Shaping a nanobody against a PAS domain protein

The nanobody covers a surface built largely from loops, with some helix and strand, on a PAS domain-containing protein from Microbacteriaceae. Hydrophobic side chains there lie among acidic residues, arginines and exposed backbone. All structures and outcomes described here are computed, and none is measured.

Target: METTTVNSAELGRIFNALPESYVVVDPAGVIVAATDSFLAATGATRERVLGIDITVAFPDNPDDPDANGTTVLRNAINGVVSSGEDAEIPPQRYDMEQPDGSFDTRYWKPTFLPVFAADGSVEFVLHGAVDVTAQVVADQE

Starting nanobody: QVQLQESGGGLVQPGGSLRLSCAASGSTFSRYSFGWYRQPPGKQREWVATIDFKGNTNYADSVKGRFAISRDNAKNTVYLQMNDLKPEDTAVYYCNANSRTDSSWGQGTQVTVSS

In silico complex, binder last:
């Protein structure tokens, strides 16, 4: 019995409170957890996104015919699942839907890390997303 | 807010086929991504397939090659064609439309695969 360690519920609350923006998906890309910071940064609620395919929860901007953030995200998740290796991608434009239905221009620096089951298979992918919009806009002047 | 109504469920023998429909109303269908989810007896709801507003599709491994999701924007309808059905496909199937401004589920339609 490990009486000096946190239990599962406490660990879940600790994860949620992390200052970094993380979302956790299963190998199919279905959202199973997210930090409070990720939800704030994306304007989402945990209730709306848990159990939902990440590419449905965060769609491409339909007013931008060149938007491909969901494809990049899917390919990265699939790559981590198949290889078992982490991935980091250069900043990606991924516009965020606002409450009024419009989309804000955003750039994100995404990271993807495998979380392994006891048998060595990838059980989850931990996706980190840092909003780098200000840096990207400044560099494009 | 989008409203969803599933139909087309029923009883089918193993190896058989069914086509589920999800009729959408009350919102601009073409801007939504849609998914099919299922809840097997005594189990939690699980994802089956997704189609985004561009028509890109994705599938759970358990249904790849057997199920096909499609959408008809003119009819505001999403379909799930289910072929080579197996007893483990038995579940209530739910349609979902989700965006950050709107999230809706249908009432579900029962699919039972039994000999």
């Amino acid at each position: 019995m490990e009486t000096t360690t946190v239990n599962s519920a406490e660990l879940g609350r600790i994860f949620n409170a992390l200052p970094e923006s993380y979302v956790v998906v299963d190998p199919a890309g279905v959202i199973v957890a997210a930090t409070d910071s990720f939800l704030a940064a994306t304007g989402a609620t945990r209730e709306r996104v848990l159990g939902i395919d990440i590419t449905v929860a965060f769609p491409d901007n339909p007013d931008d015919p060149d938007a491909n953030g969901t494809t990049v995200l899917r390919n990265a998740i699939n790559g981590v699942v198949s290889s078992g290796e982490d991935a980091e991608i250069p900043p990606q434009r991924y516009d965020m839907e606002q409450p009024d239905g419009s989309f804000d221009t955003r750039y994100w620096k995404p990271t993807f890390l495998p979380v392994f089951a006891a048998d060595g298979s990838v059980e989850f992918v931990l996706h980190g997303a840092v909003d780098v919009t200000a840096q990207v806009v400044a560099d494009q002047e | 807010q989008v409203q969803l109504q599933e139909s087309g469920g029923g009883l089918v023998q193993p190896g058989g086929s069914l086509r589920l429909s999800c009729a959408a109303s009350g919102s601009t269908f073409s801007r939504y991504s849609f998914g099919w989810y299922r809840q097997p007896p005594g189990k939690q709801r699980e994802w089956v397939a997704t189609i985004d507003f561009k028509g890109n599709t994705n599938y759970a491994d358990s249904v790849k090659g057997r199920f096909a999701i499609s959408r008809d924007n003119a009819k505001n309808t999403v379909y799930l064609q289910m072929n080579d059905l197996k007893p483990e496909d038995t579940a209530v199937y739910y349609c979902n439309a989700n965006s950050r401004t709107d999230s809706s589920w249908g009432q579900g339609t029962q699919v039972t695969v039994s000999s």

Numbering is sequential along each chain and follows no antibody scheme. At the start, the binder's framework residues Y37 and W105 rest on target I52, and its W47 on target A28 and V30. CDR1 and CDR2 cover target V56 and the acidic loop beyond it, while CDR3 reaches target R48, F58, M96 and E97. Each round changes the best design so far, called the reference.

1. Of the starting design and its S99D/D102L variant, the starting design is by far the better predicted binder. Both original CDR3 residues only graze target R48, and binder S99 also grazes target E97. The variant cannot be placed reliably. An aspartate might repel target E97, but the two changes cannot be judged separately.

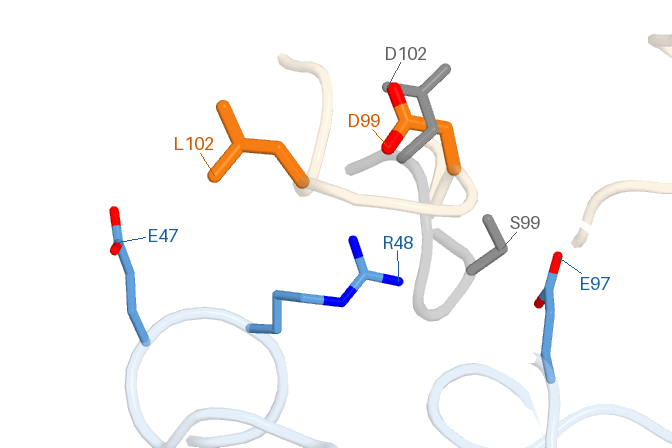
S99D/D102L near target E47, R48 and E97, with old side chains in gray, new ones in orange and target residues in blue. These views use one predicted model apiece and draw its polar contacts as dashes; the description keeps to bonds found in a majority of the models.

2. Predicted binding after R31V/T50L is much weaker. Binder R31 forms a salt bridge with target D63, and binder T50 a hydrogen bond with target D53. No dependable complex emerges, perhaps because neither hydrocarbon replacement can partner a carboxylate.

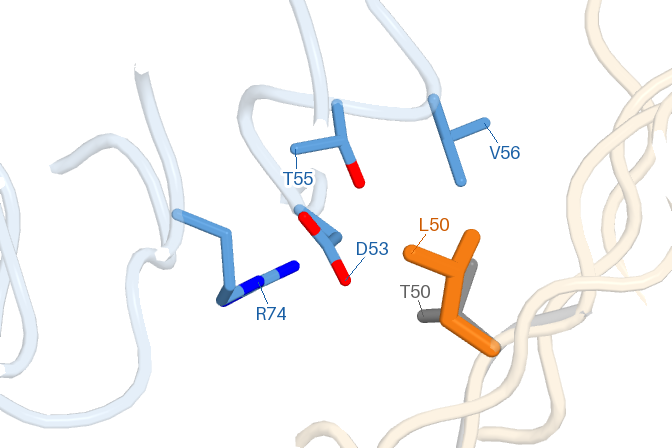
T50L, laid onto the earlier design's pose, near target D53, T55, V56 and R74.

3. The S33I variant's modelled binding falls far short of the reference. The small CDR1 serine sits against target V56, and with isoleucine the binding position becomes uncertain. A hydrophobic neighbour might seem to invite isoleucine, but there is probably too little room.

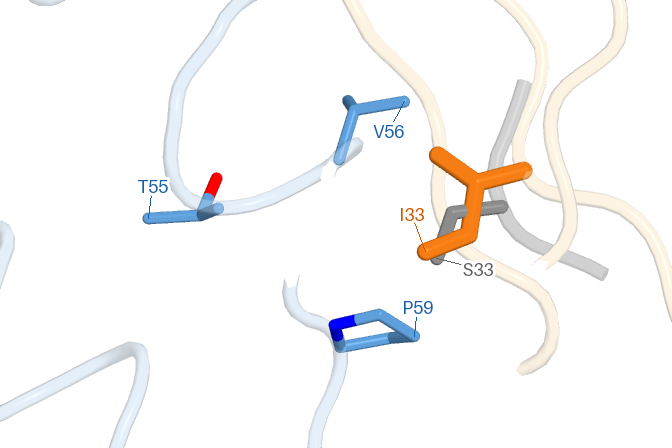
S33I beside target T55, V56 and P59.

4. R31Y/N58K is predicted to impair binding severely. Binder R31 lies on target P62 and pairs with target D63, while binder N58 touches target R74. The variant has no reliable placement. Tyrosine gives up a favorable charge and lysine brings a positive one near an arginine, so either could be responsible.

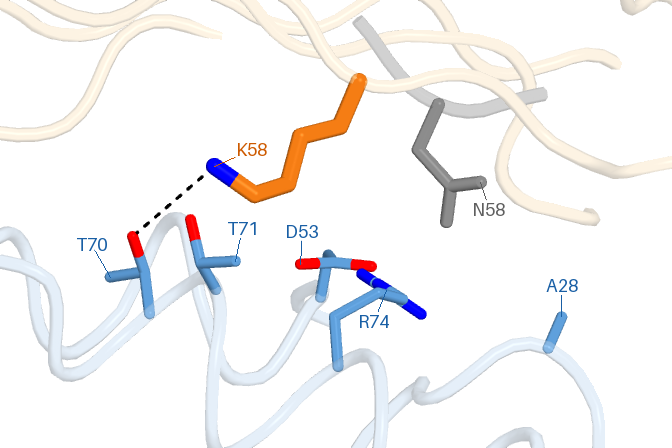
N58K near target A28, D53 and R74.

5. Grafting S33V onto the reference greatly loosens its predicted grip. Serine's contact with target V56 again gives way to an uncertain complex. Valine, like isoleucine, branches close to the backbone, which supports the idea of a cramped site.

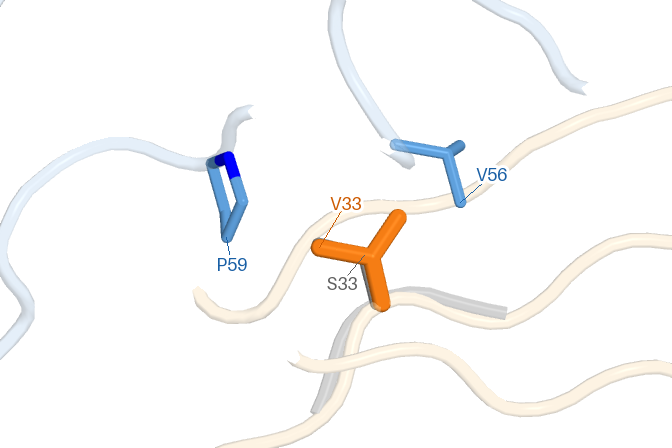
S33V beside target V56 and P59.

6. Between the reference and F53W/R100K, the prediction strongly favors the reference. Binder F53 lies against target D60 and P62. Binder R100 rests on target F58 and M96 and hydrogen-bonds to the backbone of target T42 and E97. Lysine may be unable to reproduce that network, but with two changes and no trustworthy structure the cause stays open.

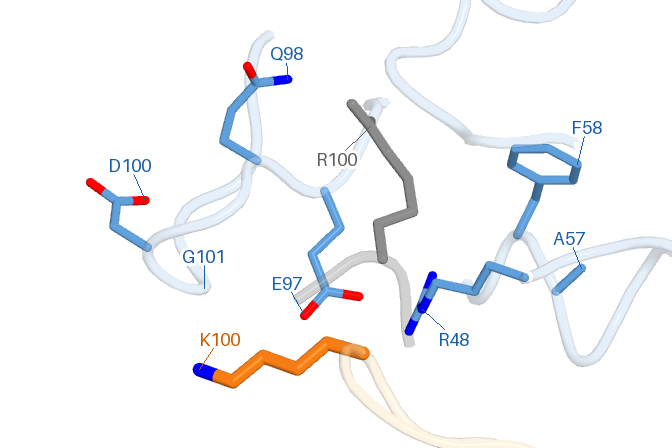
R100K near target R48, F58 and E97.

7. Computed binding after S99T is stronger. Serine only brushes target R48 and E97, whereas threonine hydrogen-bonds through its backbone to target R48, and binder R100 gains contact with target P59. The added methyl group may help settle CDR3 against the target. This variant becomes the reference.

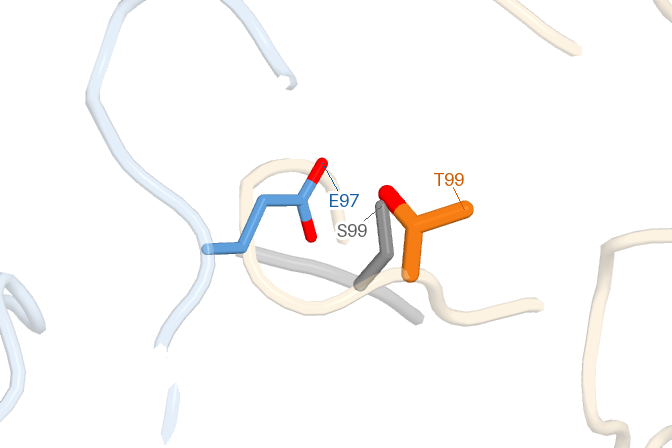
S99T beside target E97.

8. The F53W variant's predicted binding underperforms the reference. Phenylalanine covers target P59, D60 and P62. Tryptophan adds a hydrogen bond to the backbone of target D60 but leaves target P59, and binder K54 no longer lies closely against target D60. The larger ring seems to cost more in fit than the bond repays.

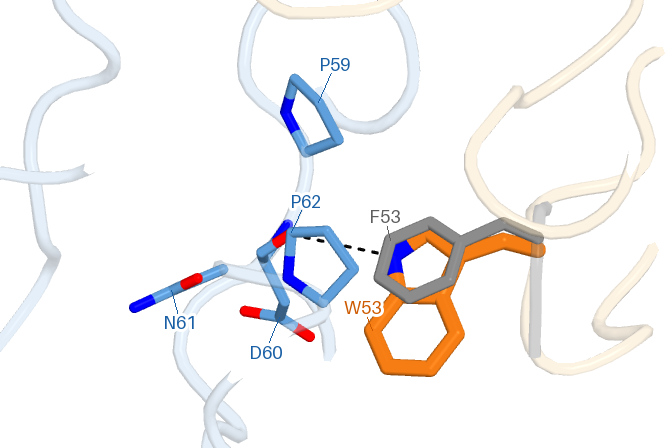
F53W against target P59, D60, N61 and P62.

9. N98H/R100Q is predicted to improve binding greatly. Asparagine touches only target V56, while histidine also reaches target I52 and R48, hydrogen-bonding to the latter. Glutamine keeps arginine's contacts with target F58, P59, M96 and E97, and bonds to the backbone of target D95 and E97 as well as P59. Its amide can both donate and accept hydrogen bonds, which plausibly suits exposed backbone. Binder T101 also gains hydrogen bonds to target E97. Neither change can be credited alone, and both enter the reference alongside S99T.

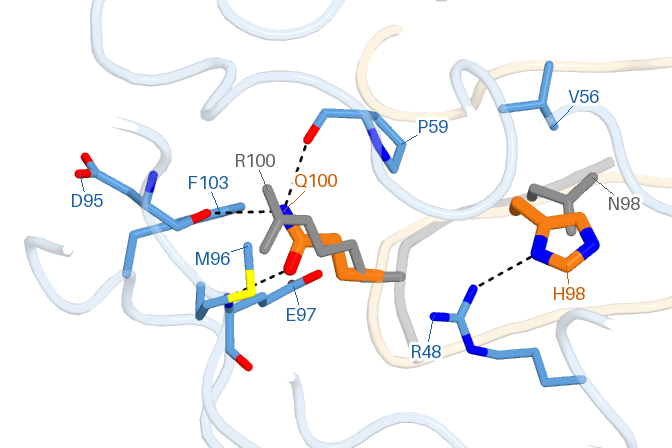
N98H/R100Q among target R48, V56, P59, D95, M96 and E97.

10. Of the reference and N58Q/T101S, the better modelled binder is the reference. Binder N58, which now hydrogen-bonds to the backbone of target A28, trades that bond for contact with target R74 when lengthened to glutamine. Serine preserves threonine's bonds to target E97. The lost bond is the more visible explanation, though the missing methyl group may matter too.

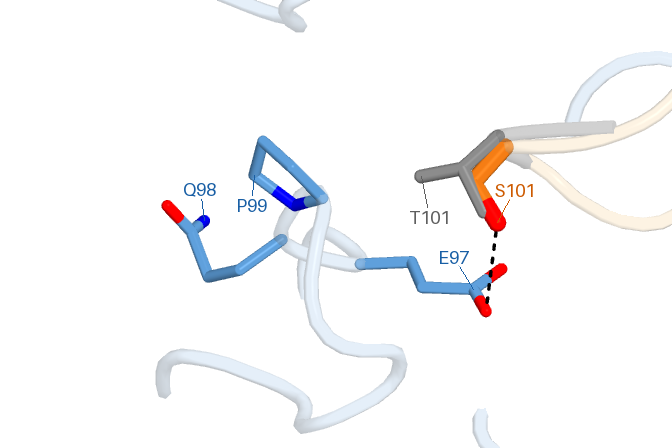
T101S near target E97, Q98 and P99.

11. Expected binding after F53L is about the same. Leucine keeps target P59 and P62, although both it and binder K54 lose close packing with target D60. Binder T99 gains a hydrogen bond to target E97. Covering the two prolines apparently needs no aromatic ring. The reference retains F53.

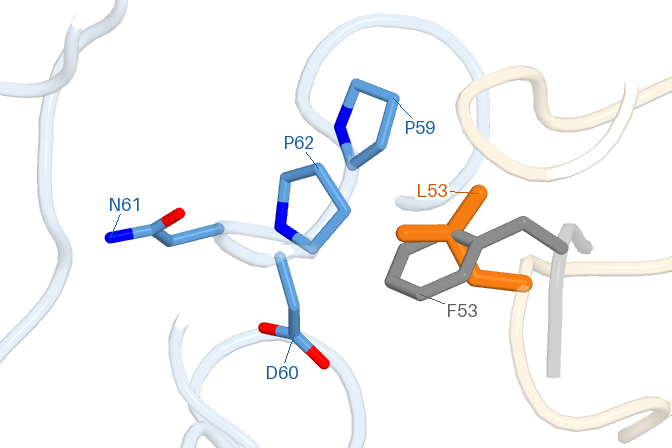
F53L against target P59, D60, N61 and P62.

12. The F53I/T99Y variant's computed binding lags far behind the reference. Binder F53 covers the target prolines and binder T99 bonds to target R48, but the variant yields no convincing complex. Isoleucine's early branch may fit poorly where leucine is tolerated, or the bulky tyrosine may displace CDR3.

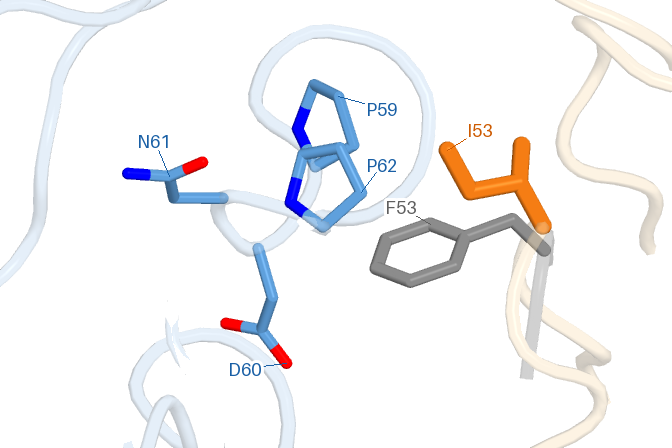
F53I near target P59, D60, N61 and P62.

13. F34M appears, in the prediction, to impair binding. This CDR1 phenylalanine scarcely reaches target V56, and methionine makes no consistent contact. The contacts do not explain the loss, although the ring may support the loop from within the nanobody.

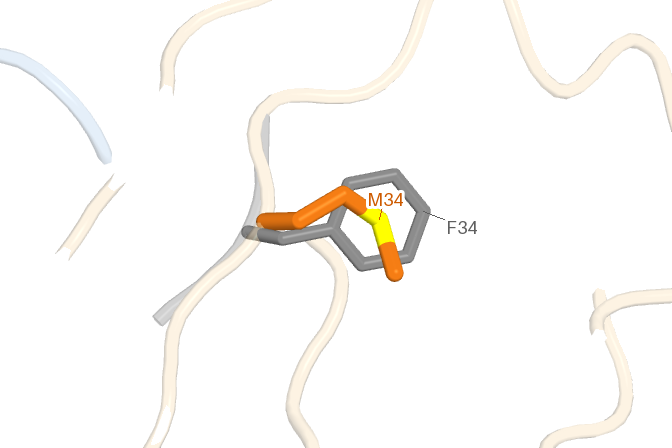
F34M, with no target residue close enough to be drawn.

14. Grafting K54R/Q100Y onto the reference sharply loosens its modelled grip. Arginine preserves lysine's salt bridge to target D60 and bond to the backbone of target A67. Tyrosine, however, turns toward the backbone of target T42, G43 and A44, leaving target F58, P59 and M96. Binder H98 and N58 also lose their hydrogen bonds, and new contacts elsewhere evidently do not compensate. This suggests Q100Y is the main cause, without isolating it.

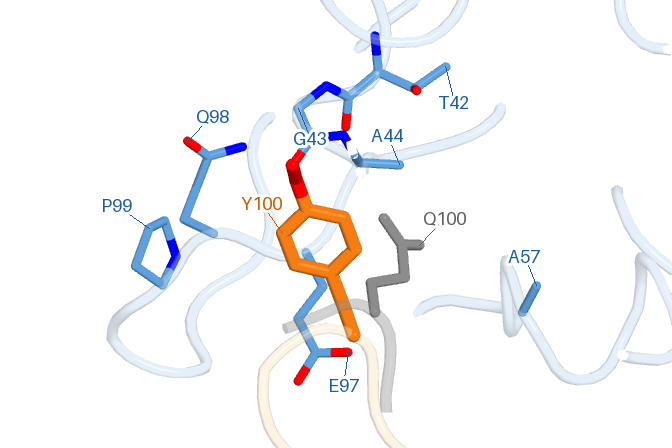
Q100Y near target T42, G43, A44, E97 and Q98.

15. Between the reference and S103A, neither is clearly the better predicted binder. Serine and alanine both rest against target R48, so the hydroxyl seems dispensable. The reference keeps S103.

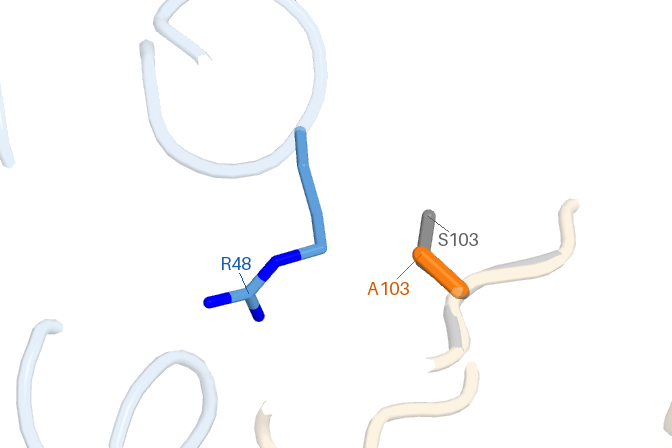
S103A beside target R48.

16. Modelled binding after S33A/T99S is weaker. Alanine touches target P59 as well as V56, and the new serine keeps the backbone bond to target R48, but binder K54 loses packing with target D60. Undoing the change from round 7 is a likely cause, which would mean threonine offers more than that bond. Alanine may also contribute.

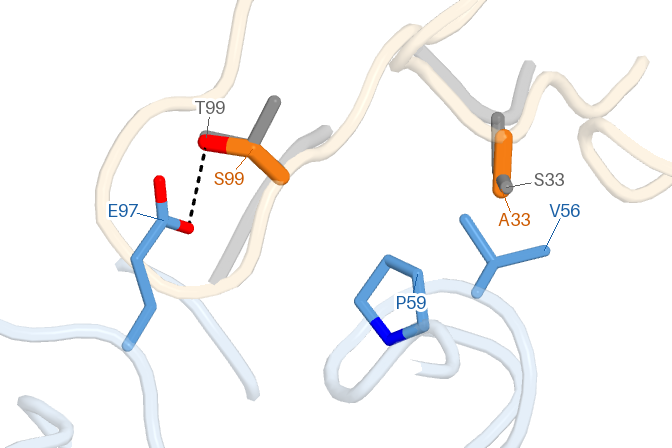
S33A/T99S near target V56, P59 and E97.

17. The H98K/Q100R variant's predicted binding falls far below the reference. Binder H98 and Q100 make a network spanning target R48, V56, P59 and E97, and their replacements leave the complex unresolved. Two long, positive side chains near target R48 may bring both repulsion and poor fit.

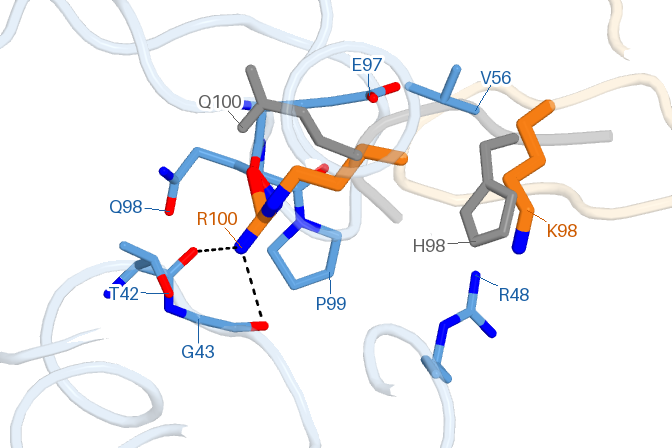
H98K/Q100R near target R48, V56 and E97.

The best design overall carries N98H/S99T/R100Q. It is predicted to bind far better than the start, with a confidently modelled interface.

Final nanobody: QVQLQESGGGLVQPGGSLRLSCAASGSTFSRYSFGWYRQPPGKQREWVATIDFKGNTNYADSVKGRFAISRDNAKNTVYLQMNDLKPEDTAVYYCNAHTQTDSSWGQGTQVTVSS

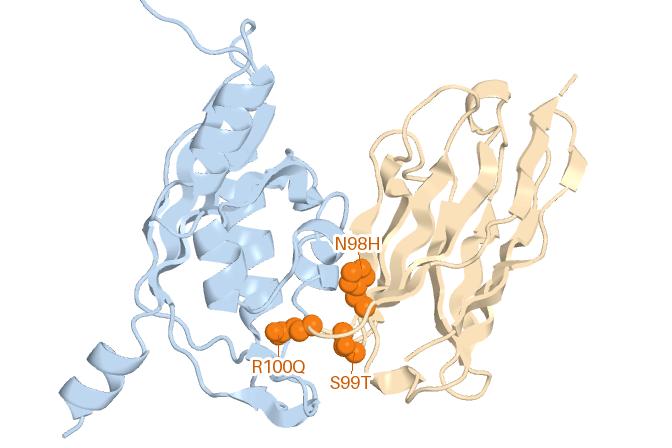
The final complex, with the target in pale blue, the binder in pale orange and side chains that differ from the start as orange spheres.

The predictions favor a CDR3 that hydrogen-bonds to target R48, E97 and the nearby backbone. On the binder, this means histidine at 98 together with glutamine at 100, threonine at 99, and T101 facing target E97. Position 103 accepts serine or alanine.

Elsewhere, the favored binder keeps aromatic Y37, W47 and W105 over hydrophobic target residues, positive R31 and K54 opposite target D63 and D60, and compact polar T50 and N58, although none of these is tested alone. Binder position 53 suits phenylalanine or leucine across the two target prolines, and S33 and F34 are best retained. The predictions argue against branched side chains at 33 and tryptophan at 53 and, from paired changes only, against tyrosine at 99 or 100 and positive charges at both 98 and 100.